Biochemist: The target is the nucleoid occlusion factor SlmA from Colwellia psychrerythraea: MVATQNKNLKPNRKHQILESLALMLQNCPGQRITTAKLAAEVGFSEAALYRHFPSKARMFEGLIDFIEESIFSRINLILADHKEALVRCHHILHVLVVFAERNPGMCRILAGDALMGENERLRGRVHQFFEKLESQFKQVLRERKLREGKTFTINEAALASLLVSFAEGKISQYVRSGYSKKPSTDFNEQWQFLMANK

The starting design is a 70-residue minibinder: MSDKEIFKAAIEAFASGDIRRYFKLKRMLDANDEESLKSLMEELLSEGFSEEDAERLIELMRKTLEEYRQ

Predicted starting complex, target first:
């Protein structure tokens, strides 16, 4: 059940707008979301919408903040719970897969589909998200020798790039397939193949 | 529950769901009123937490929100 059960909880209009935007991204694949449609969905005038967010780009940035907070909070927990490089990377990739499946509308942002025709800086924010993720993989992989006394047969930066490319591919396939090709499909078998000869 | 387990549960509560659950939790914690806290407590009890552990979890989630705002 996704409905709020606390009838006295004060509404947060910024949250309502962001929740509606996320749902519209999910339910209207391939469609550009106009501020007029978003306002109608939330039950606001466009003027009221702009009182809460000065631009559509700021609304998208609110969703990117949710993506970043969700992913990197889980990564921090993984790093606290596990010390082996491969175990860490396996769980980090799994978090990305699970997040994507639970948040189809966010995958349209991460894949870039939802950002066509929108402010250029949003593509920059998504690029920064993936660069931060790649840096996290790289750091985990490079610490392996110090922590475990083992090395990789592939350059750690190249391996980090490969892991990010794998996650991006899964997200892209999910969006393009209309959410029928789930990121979790064959994930553990594919992980084992990718990390053979490490 | 150990402190480590409570910390893990707090992070999972913020990061485990979709955007609607994410904002629901933030509104309940931000409201800081008796009914919002009671509703959150009842939800945690229904998930199997003891009352003591649920109180520790609510406090930790509140502290976590304050740290993100700084």
């Amino acid at each position: 059940m996704v409905a709020t059960q606390n009838k006295n909880l004060k509404p947060n209009r910024k949250h309502q707008i962001l929740e509606s935007l996320a749902l519209m991204l999910q339910n209207c694949p391939g469609q550009r979301i106009t501020t007029a449609k978003l306002a109608a969905e939330v039950g606001f005038s466009e003027a009221a919408l702009y009182r809460h967010f000065p631009s559509k780009a700021r609304m998208f940035e609110g969703l990117i903040d949710f993506i970043e907070e969700s992913i990197f909070s889980r990564i921090n927990l993984i790093l606290a719970d596990h010390k082996e490089a491969l175990v860490r990377c396996h769980h980090i990739l799994h978090v990305l897969v699970v997040f994507a499946e639970r948040n189809p509308g966010m995958c349209r942002i991460l894949a870039g589909d939802a950002l066509m025709g929108e402010n250029e800086r949003l593509r920059g924010r998504v690029h920064q998200f993936f660069e931060k993720l790649e840096s996290q993989f790289k750091q985990v992989l490079r610490e392996r020798k110090l922590r475990e006394g083992k090395t990789f047969t592939i350059n750690e930066a190249a391996l980090a790039s490969l892991l990010v490319s794998f996650a991006e591919g899964k997200i892209s396939q999910y969006v393009r397939s209309g959410y029928s090709k789930k990121p979790s499909t064959d994930f553990n078998e594919q992980w084992q193949f990718l990390m053979a000869n490490k | 529950m150990s402190d480590k387990e409570i910390f893990k549960a707090a992070i999972e509560a913020f990061a485990s769901g979709d955007i609607r659950r994410y904002f629901k939790l933030k509104r309940m914690l931000d409201a800081n009123d008796e009914e919002s806290l009671k509703s959150l407590m009842e939800e945690l009890l229904s998930e199997g937490f003891s009352e003591e552990d649920a109180e520790r979890l609510i406090e930790l989630m509140r502290k976590t929100l304050e740290e993100y705002r700084q």

Where does it sit?

Structural biologist: All structures and binding outcomes here are computed, not measured. Binder helix 1 lies against target R74 and L77. Helix 2 covers target H15, L18, E19, F66 and E69, helix 3 meets target N6 and N8 near the N-terminus, and helix 4 also reaches target E69.

Biochemist: What does K4I+F23S do to the binder?

Structural biologist: Binder K4 grazes target D81, while binder F23 rests against target H15, L18 and E19. The variant is predicted to bind worse than the start. It has no reliable placement, but serine probably leaves the ring's space unfilled. K4I may also contribute.

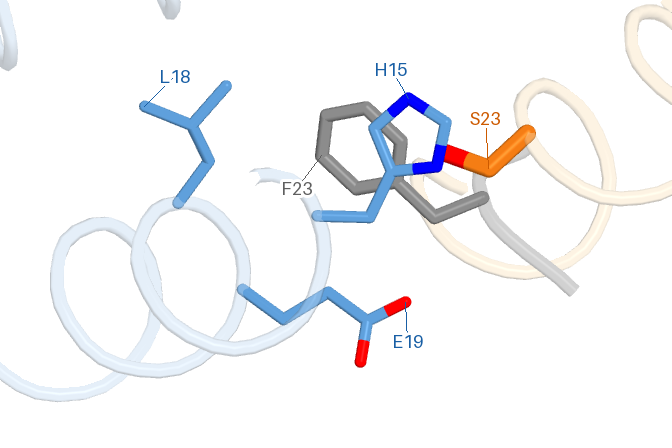
F23S near target H15, L18 and E19, with the old side chain gray, the new one orange and target residues blue. Dashes in these pictures mark polar contacts in a single prediction; the description keeps to bonds found in a majority of the models.

Biochemist: And E35N?

Structural biologist: Binder E35 touches and hydrogen-bonds to target N8. Predicted binding is weaker than for the start, and the pose is uncertain. The shorter, neutral asparagine may fail to keep that bond.

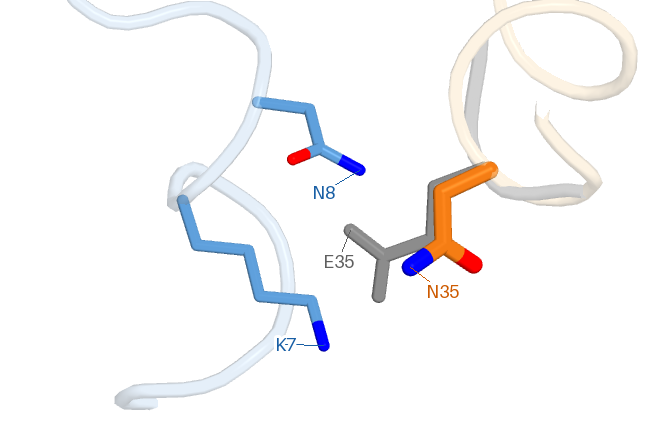
E35N near target K7 and N8, with the old binder overlaid on the new pose.

Biochemist: What about R27L+M28Q?

Structural biologist: Both binder residues contact target L9, and the arginine also meets target N12 and H15. This variant underperforms the start in silico. Without a dependable structure, I can only suggest that either replacement loosens the hold on the target's N-terminal region.

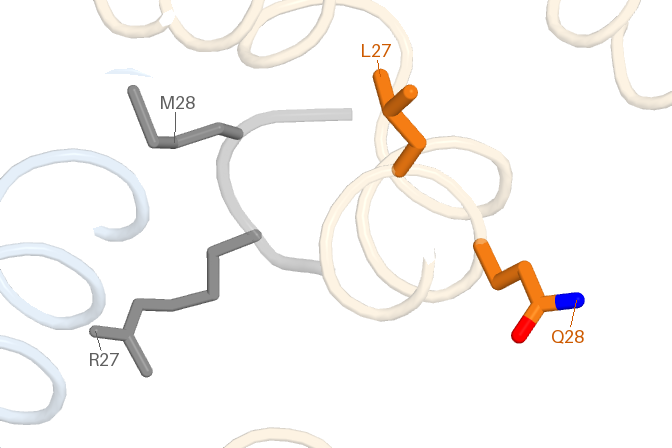
R27L+M28Q, with the old binder overlaid on the new pose and no target residue near enough to draw.

Biochemist: How does Y22F+F23Y fare?

Structural biologist: Binder Y22 lies against target F66 and E69, hydrogen-bonding to the latter, and binder F23 covers target H15, L18 and E19. The swap is predicted to bind better and becomes the best design so far. Binder F22 gives up the hydrogen bond but adds target S70, while binder Y23 adds target F66. Helix 1 also gains contacts with target L77 and D81. The rings may fit more snugly, though neither can be credited alone.

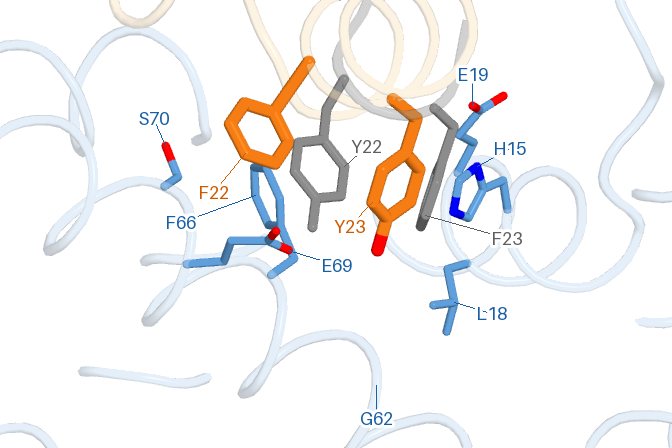
Y22F+F23Y among target H15, L18, E19, F66, E69 and S70.

Biochemist: Building on that, what does A15G+R20S+T64A do?

Structural biologist: Binder A15 touches target R74 and makes a backbone hydrogen bond to target R102. Binder R20 meets target E19, and binder T64 meets target S73 and L77. The variant is superior by the score, so all three replacements join the best design so far. Glycine keeps the backbone bond, serine hydrogen-bonds to target E19, and alanine retains target L77. Smaller side chains may let the helices settle closer, since binder I11 now reaches target R74 and binder F14 reaches target S73.

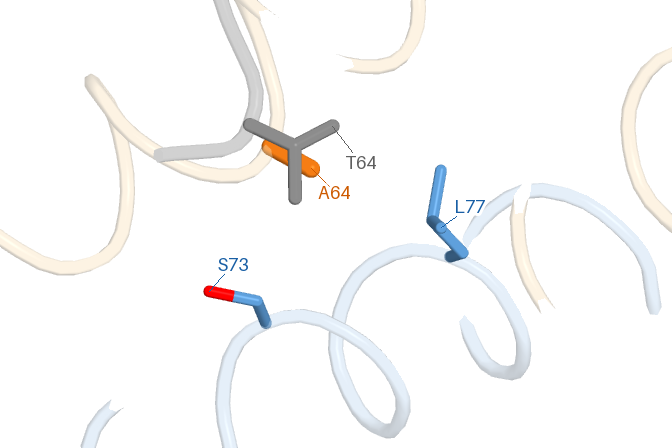
T64A beside target S73 and L77.

Biochemist: What happens with Y68E?

Structural biologist: Binder Y68, in helix 4, leans on target E68, E69 and F72. Replacing it is predicted to destabilize the complex greatly. No trustworthy pose emerges, but exchanging an aromatic ring for a negative charge beside target glutamates plausibly costs packing and adds repulsion.

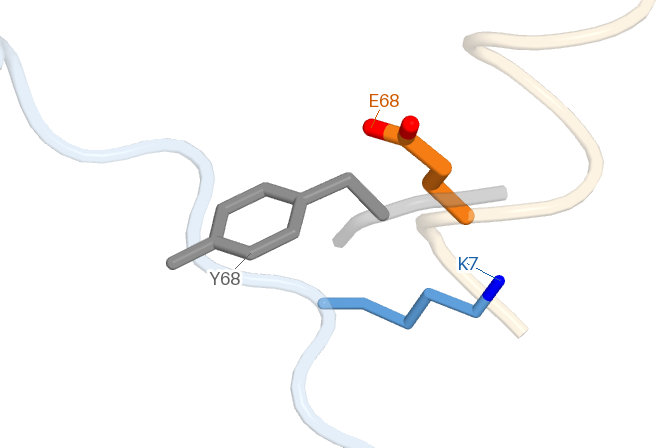
Y68E near target K7, with the old binder overlaid on the new pose.

Biochemist: And F14D+R69H?

Structural biologist: Binder F14 covers target S73, R74 and L77, whereas binder R69 has no consistent partner. Predicted binding is far weaker, with the placement unresolved. I suspect the aspartate, because shielding a charge from water is costly, but the pair doesn't isolate it.

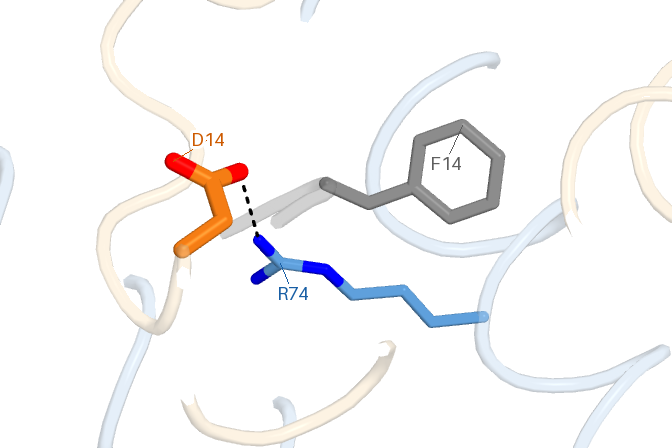
F14D near target R74, with the old binder overlaid on the new pose.

Biochemist: What about F14D+S16E+F22R?

Structural biologist: Besides binder F14, this changes binder S16, a loop residue just brushing target R102, and binder F22, which contacts target F66, E69 and S70. It is far inferior by the score. The new contacts are uncertain, but trading two interface rings for charged groups likely removes much hydrophobic packing.

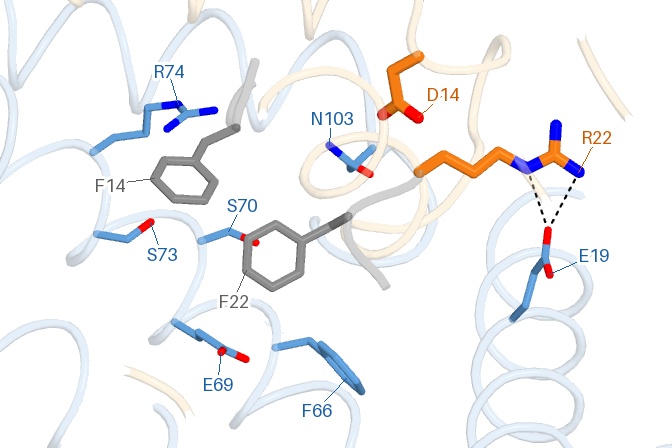
F14D and F22R among target F66, E69, S70, S73 and R74.

Biochemist: How about F22N+A64S?

Structural biologist: Binder F22 sits on that same patch, and binder A64 touches target L77. The variant is predicted to bind far worse. Asparagine still meets target F66 and hydrogen-bonds to target E69, while serine only skims target S73 and L77. The binder shifts, with helix 1 losing contacts to target L77 and reaching target H94 and V95. A polar bond apparently cannot make up for the lost nonpolar surface.

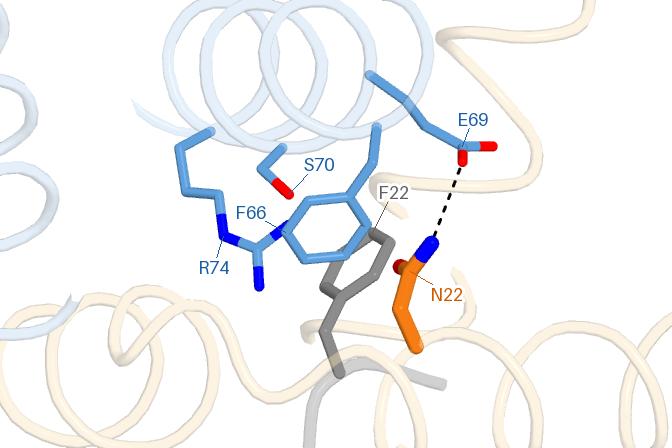
F22N beside target F66, E69, S70 and R74.

Biochemist: What does F22E+Y23W give?

Structural biologist: Binder F22 and Y23 share target F66, and the tyrosine also touches target H15. This pair underperforms in silico. Yet glutamate forms a salt bridge with target R74 and a hydrogen bond to target S70, and tryptophan contacts target H15, L18 and F66. Binder I19 loses target L18 and E19, so disturbed packing or the cost of burying a charge may outweigh those gains.

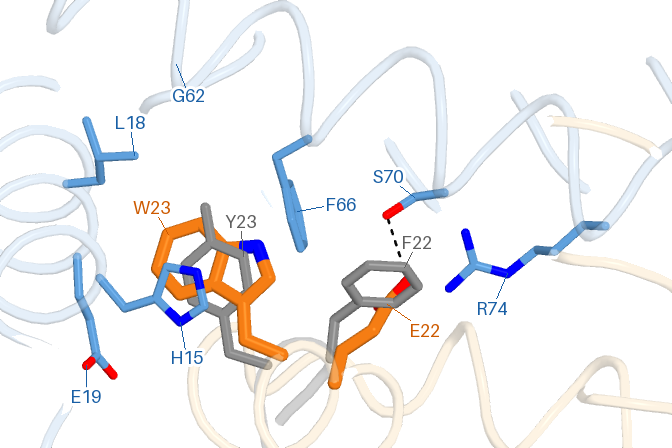
F22E+Y23W among target H15, L18, F66, S70 and R74.

Biochemist: And I11L+S16Q+E67A?

Structural biologist: Binder I11 rests on target R74 and L77, while binder S16 and E67 lightly touch target R102 and N76, respectively. Predicted binding is weaker. Leucine keeps the same partners, glutamine hydrogen-bonds to target R102 and through its backbone to target N103, and alanine meets target N76. However, binder G15 loses its bond to target R102, and binder K26 its salt bridge with target E69, which may tip the balance.

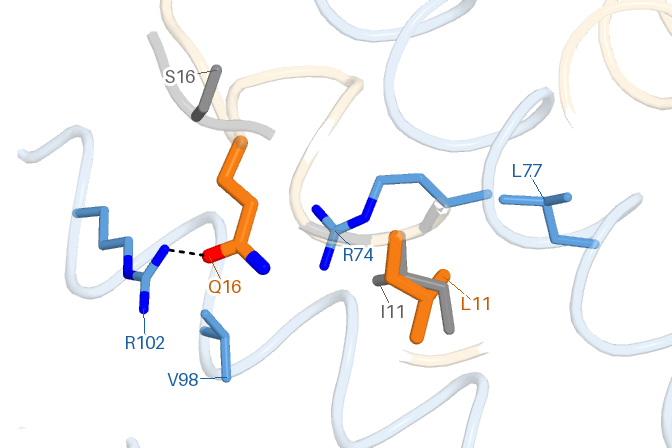
I11L and S16Q near target R74, L77, V98 and R102, with the old binder overlaid on the new pose.

Biochemist: What is the effect of G15Y?

Structural biologist: Binder G15 ends helix 1, its backbone bonded to target R102. Tyrosine there is predicted to destabilize the complex severely, and no pose is convincing. Since alanine and glycine are both accommodated, the ring is probably too large.

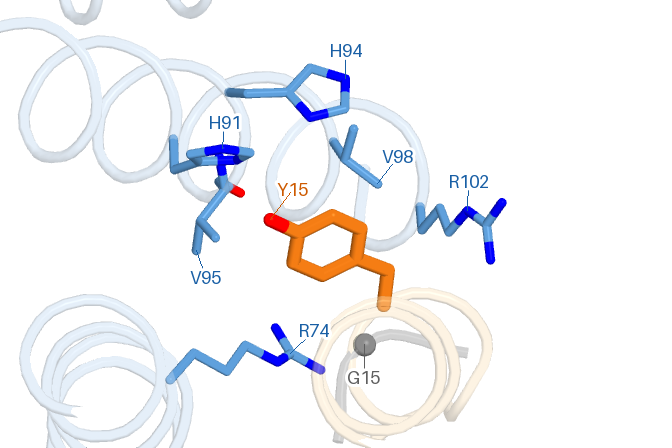
G15Y among target R74, H91, H94, V95, V98 and R102.

Biochemist: What about F7W+I11W+A64W?

Structural biologist: Binder F7 contacts target A80 and D81, and binder I11 and A64 both meet target L77. The variant underperforms by a wide margin in silico. Its placement is unreliable, but three tryptophans may overcrowd the face that receives this target helix.

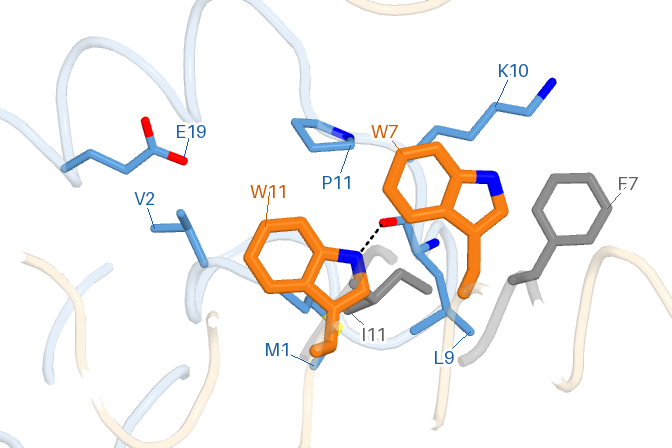
F7W and I11W near target M1, V2, L9, K10, P11 and E19, with the old binder overlaid on the new pose.

Biochemist: How does D18S+S20A compare?

Structural biologist: Binder D18, in a loop, grazes target F66, and binder S20 hydrogen-bonds to target E19. Predicted binding is about the same, so neither replacement is kept. The new serine and the alanine's backbone both bond to target E19, perhaps substituting for the original interaction.

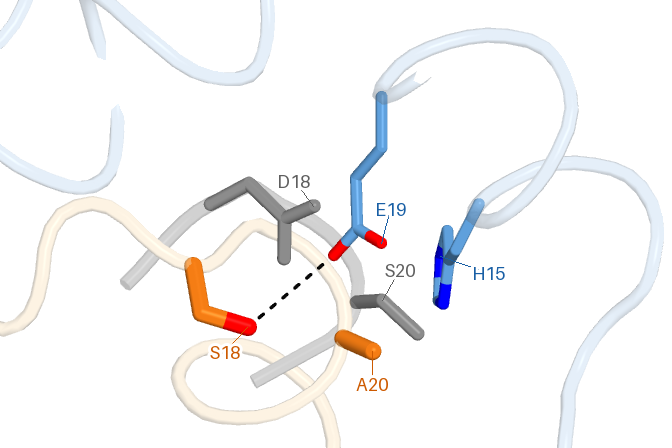
D18S+S20A near target H15 and E19, with the old binder overlaid on the new pose.

Biochemist: And R27S+L65Y?

Structural biologist: Here binder R27 only brushes target K10 and N12, as binder L65 does target E69 and S73. The variant is predicted to bind much worse and has no dependable pose. Such light contacts don't explain so large a drop.

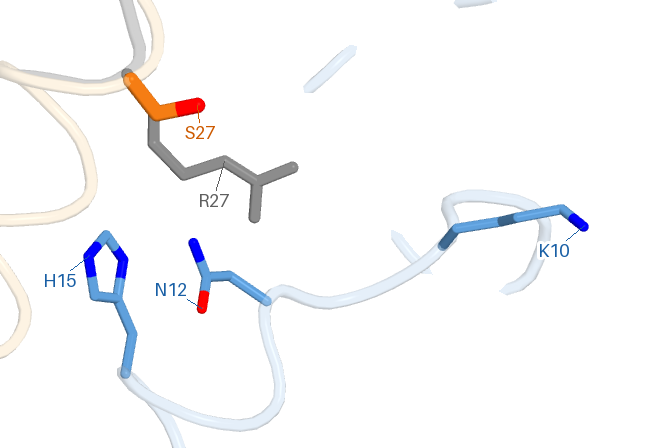
R27S beside target K10, N12 and H15.

Biochemist: What happens with F14L?

Structural biologist: Binder F14, in helix 1, spans target S73, R74 and L77. Predicted binding is far stronger, making this the best design so far. Leucine contacts only target R74, while binder A10 loses target L77 and binder S20 its hydrogen bond to target E19. Those changes don't explain the gain. Possibly a smaller side chain relieves crowding while staying hydrophobic, as aspartate does not.

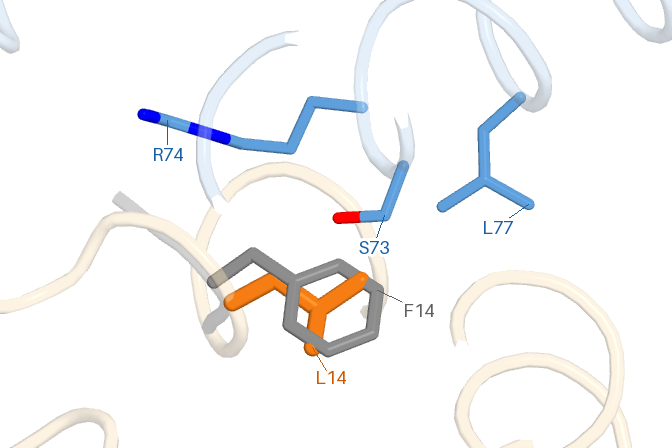
F14L beside target S73, R74 and L77.

Biochemist: From there, what does R27E+L65Y do?

Structural biologist: Binder R27 now hydrogen-bonds to the backbone of target K10 and lies along target N12 and H15. Binder L65 meets target E69. By the score, the variant is far inferior. The pose shifts, glutamate hardly reaches target N12 and H15, and tyrosine finds no steady partner. Glutamate cannot donate arginine's hydrogen bond, but L65Y also accompanies R27S and could be responsible both times.

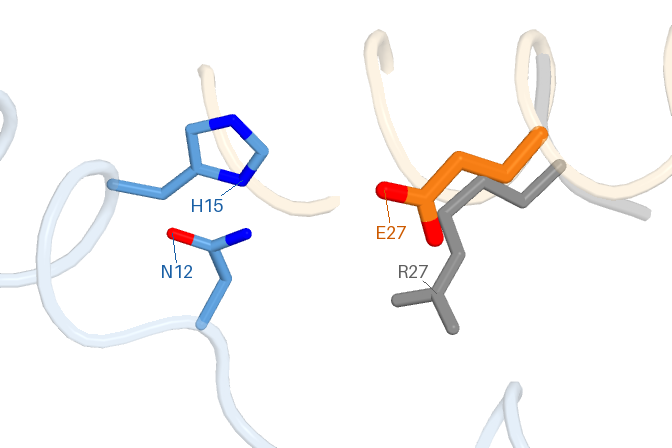
R27E near target N12 and H15, with the old binder overlaid on the new pose.

Biochemist: What about K24R+A64T?

Structural biologist: Binder K24 touches target L9, and binder A64 sits against target S73 and L77. The pair is predicted to bind worse. Arginine adds hydrogen bonds to the backbone of target A3, T4 and N6, and threonine keeps alanine's partners. Meanwhile binder I11 loses target R74, and binder R27 its bond to target K10. Holding a probably flexible tail may earn little, or threonine may push the helices apart.

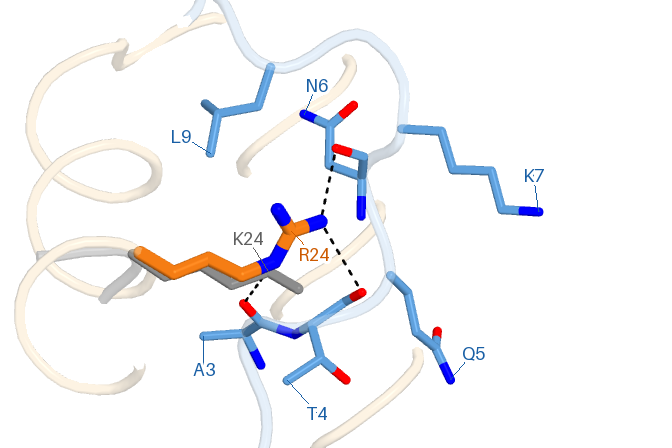
K24R beside target A3, T4, Q5, N6, K7 and L9.

Biochemist: Which design is best overall?

Structural biologist: The one carrying F14L+A15G+R20S+Y22F+F23Y+T64A, which has a confidently modelled interface and is predicted to bind far better than the start: MSDKEIFKAAIEALGSGDISRFYKLKRMLDANDEESLKSLMEELLSEGFSEEDAERLIELMRKALEEYRQ

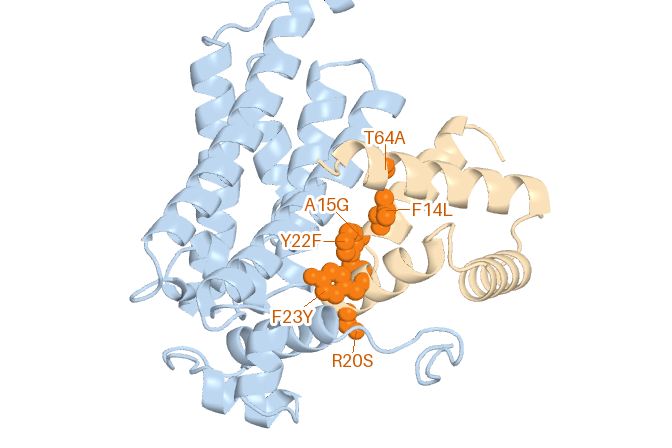
The whole final complex, with the target pale blue, the binder pale orange and side chains differing from the start as orange spheres.

Biochemist: So what does this target want from a binder?

Structural biologist: The predictions favor a hydrophobic center, with binder I19, F22 and Y23 around target F66, and binder F7, I11, L60 and A64 around target L77. They favor leucine over phenylalanine at binder position 14, small residues at 15, 20 and 64, and tyrosine at 68, against target E68, E69 and F72. At the rim, the preferred design has salt bridges from binder K4 and K26 to target D81 and E69, respectively, and keeps binder R27 and E35 against the target's N-terminal region.

They disfavor charged or small polar residues at binder positions 14, 22, 23 and 68, and extra bulk at 15 or across 7, 11 and 64. Only positions 14, 15, 35 and 68 have single replacements as evidence, so the rest is less certain. Added hydrogen bonds do not reliably improve predicted binding, so avoid gaining them at the expense of well-fitted nonpolar packing.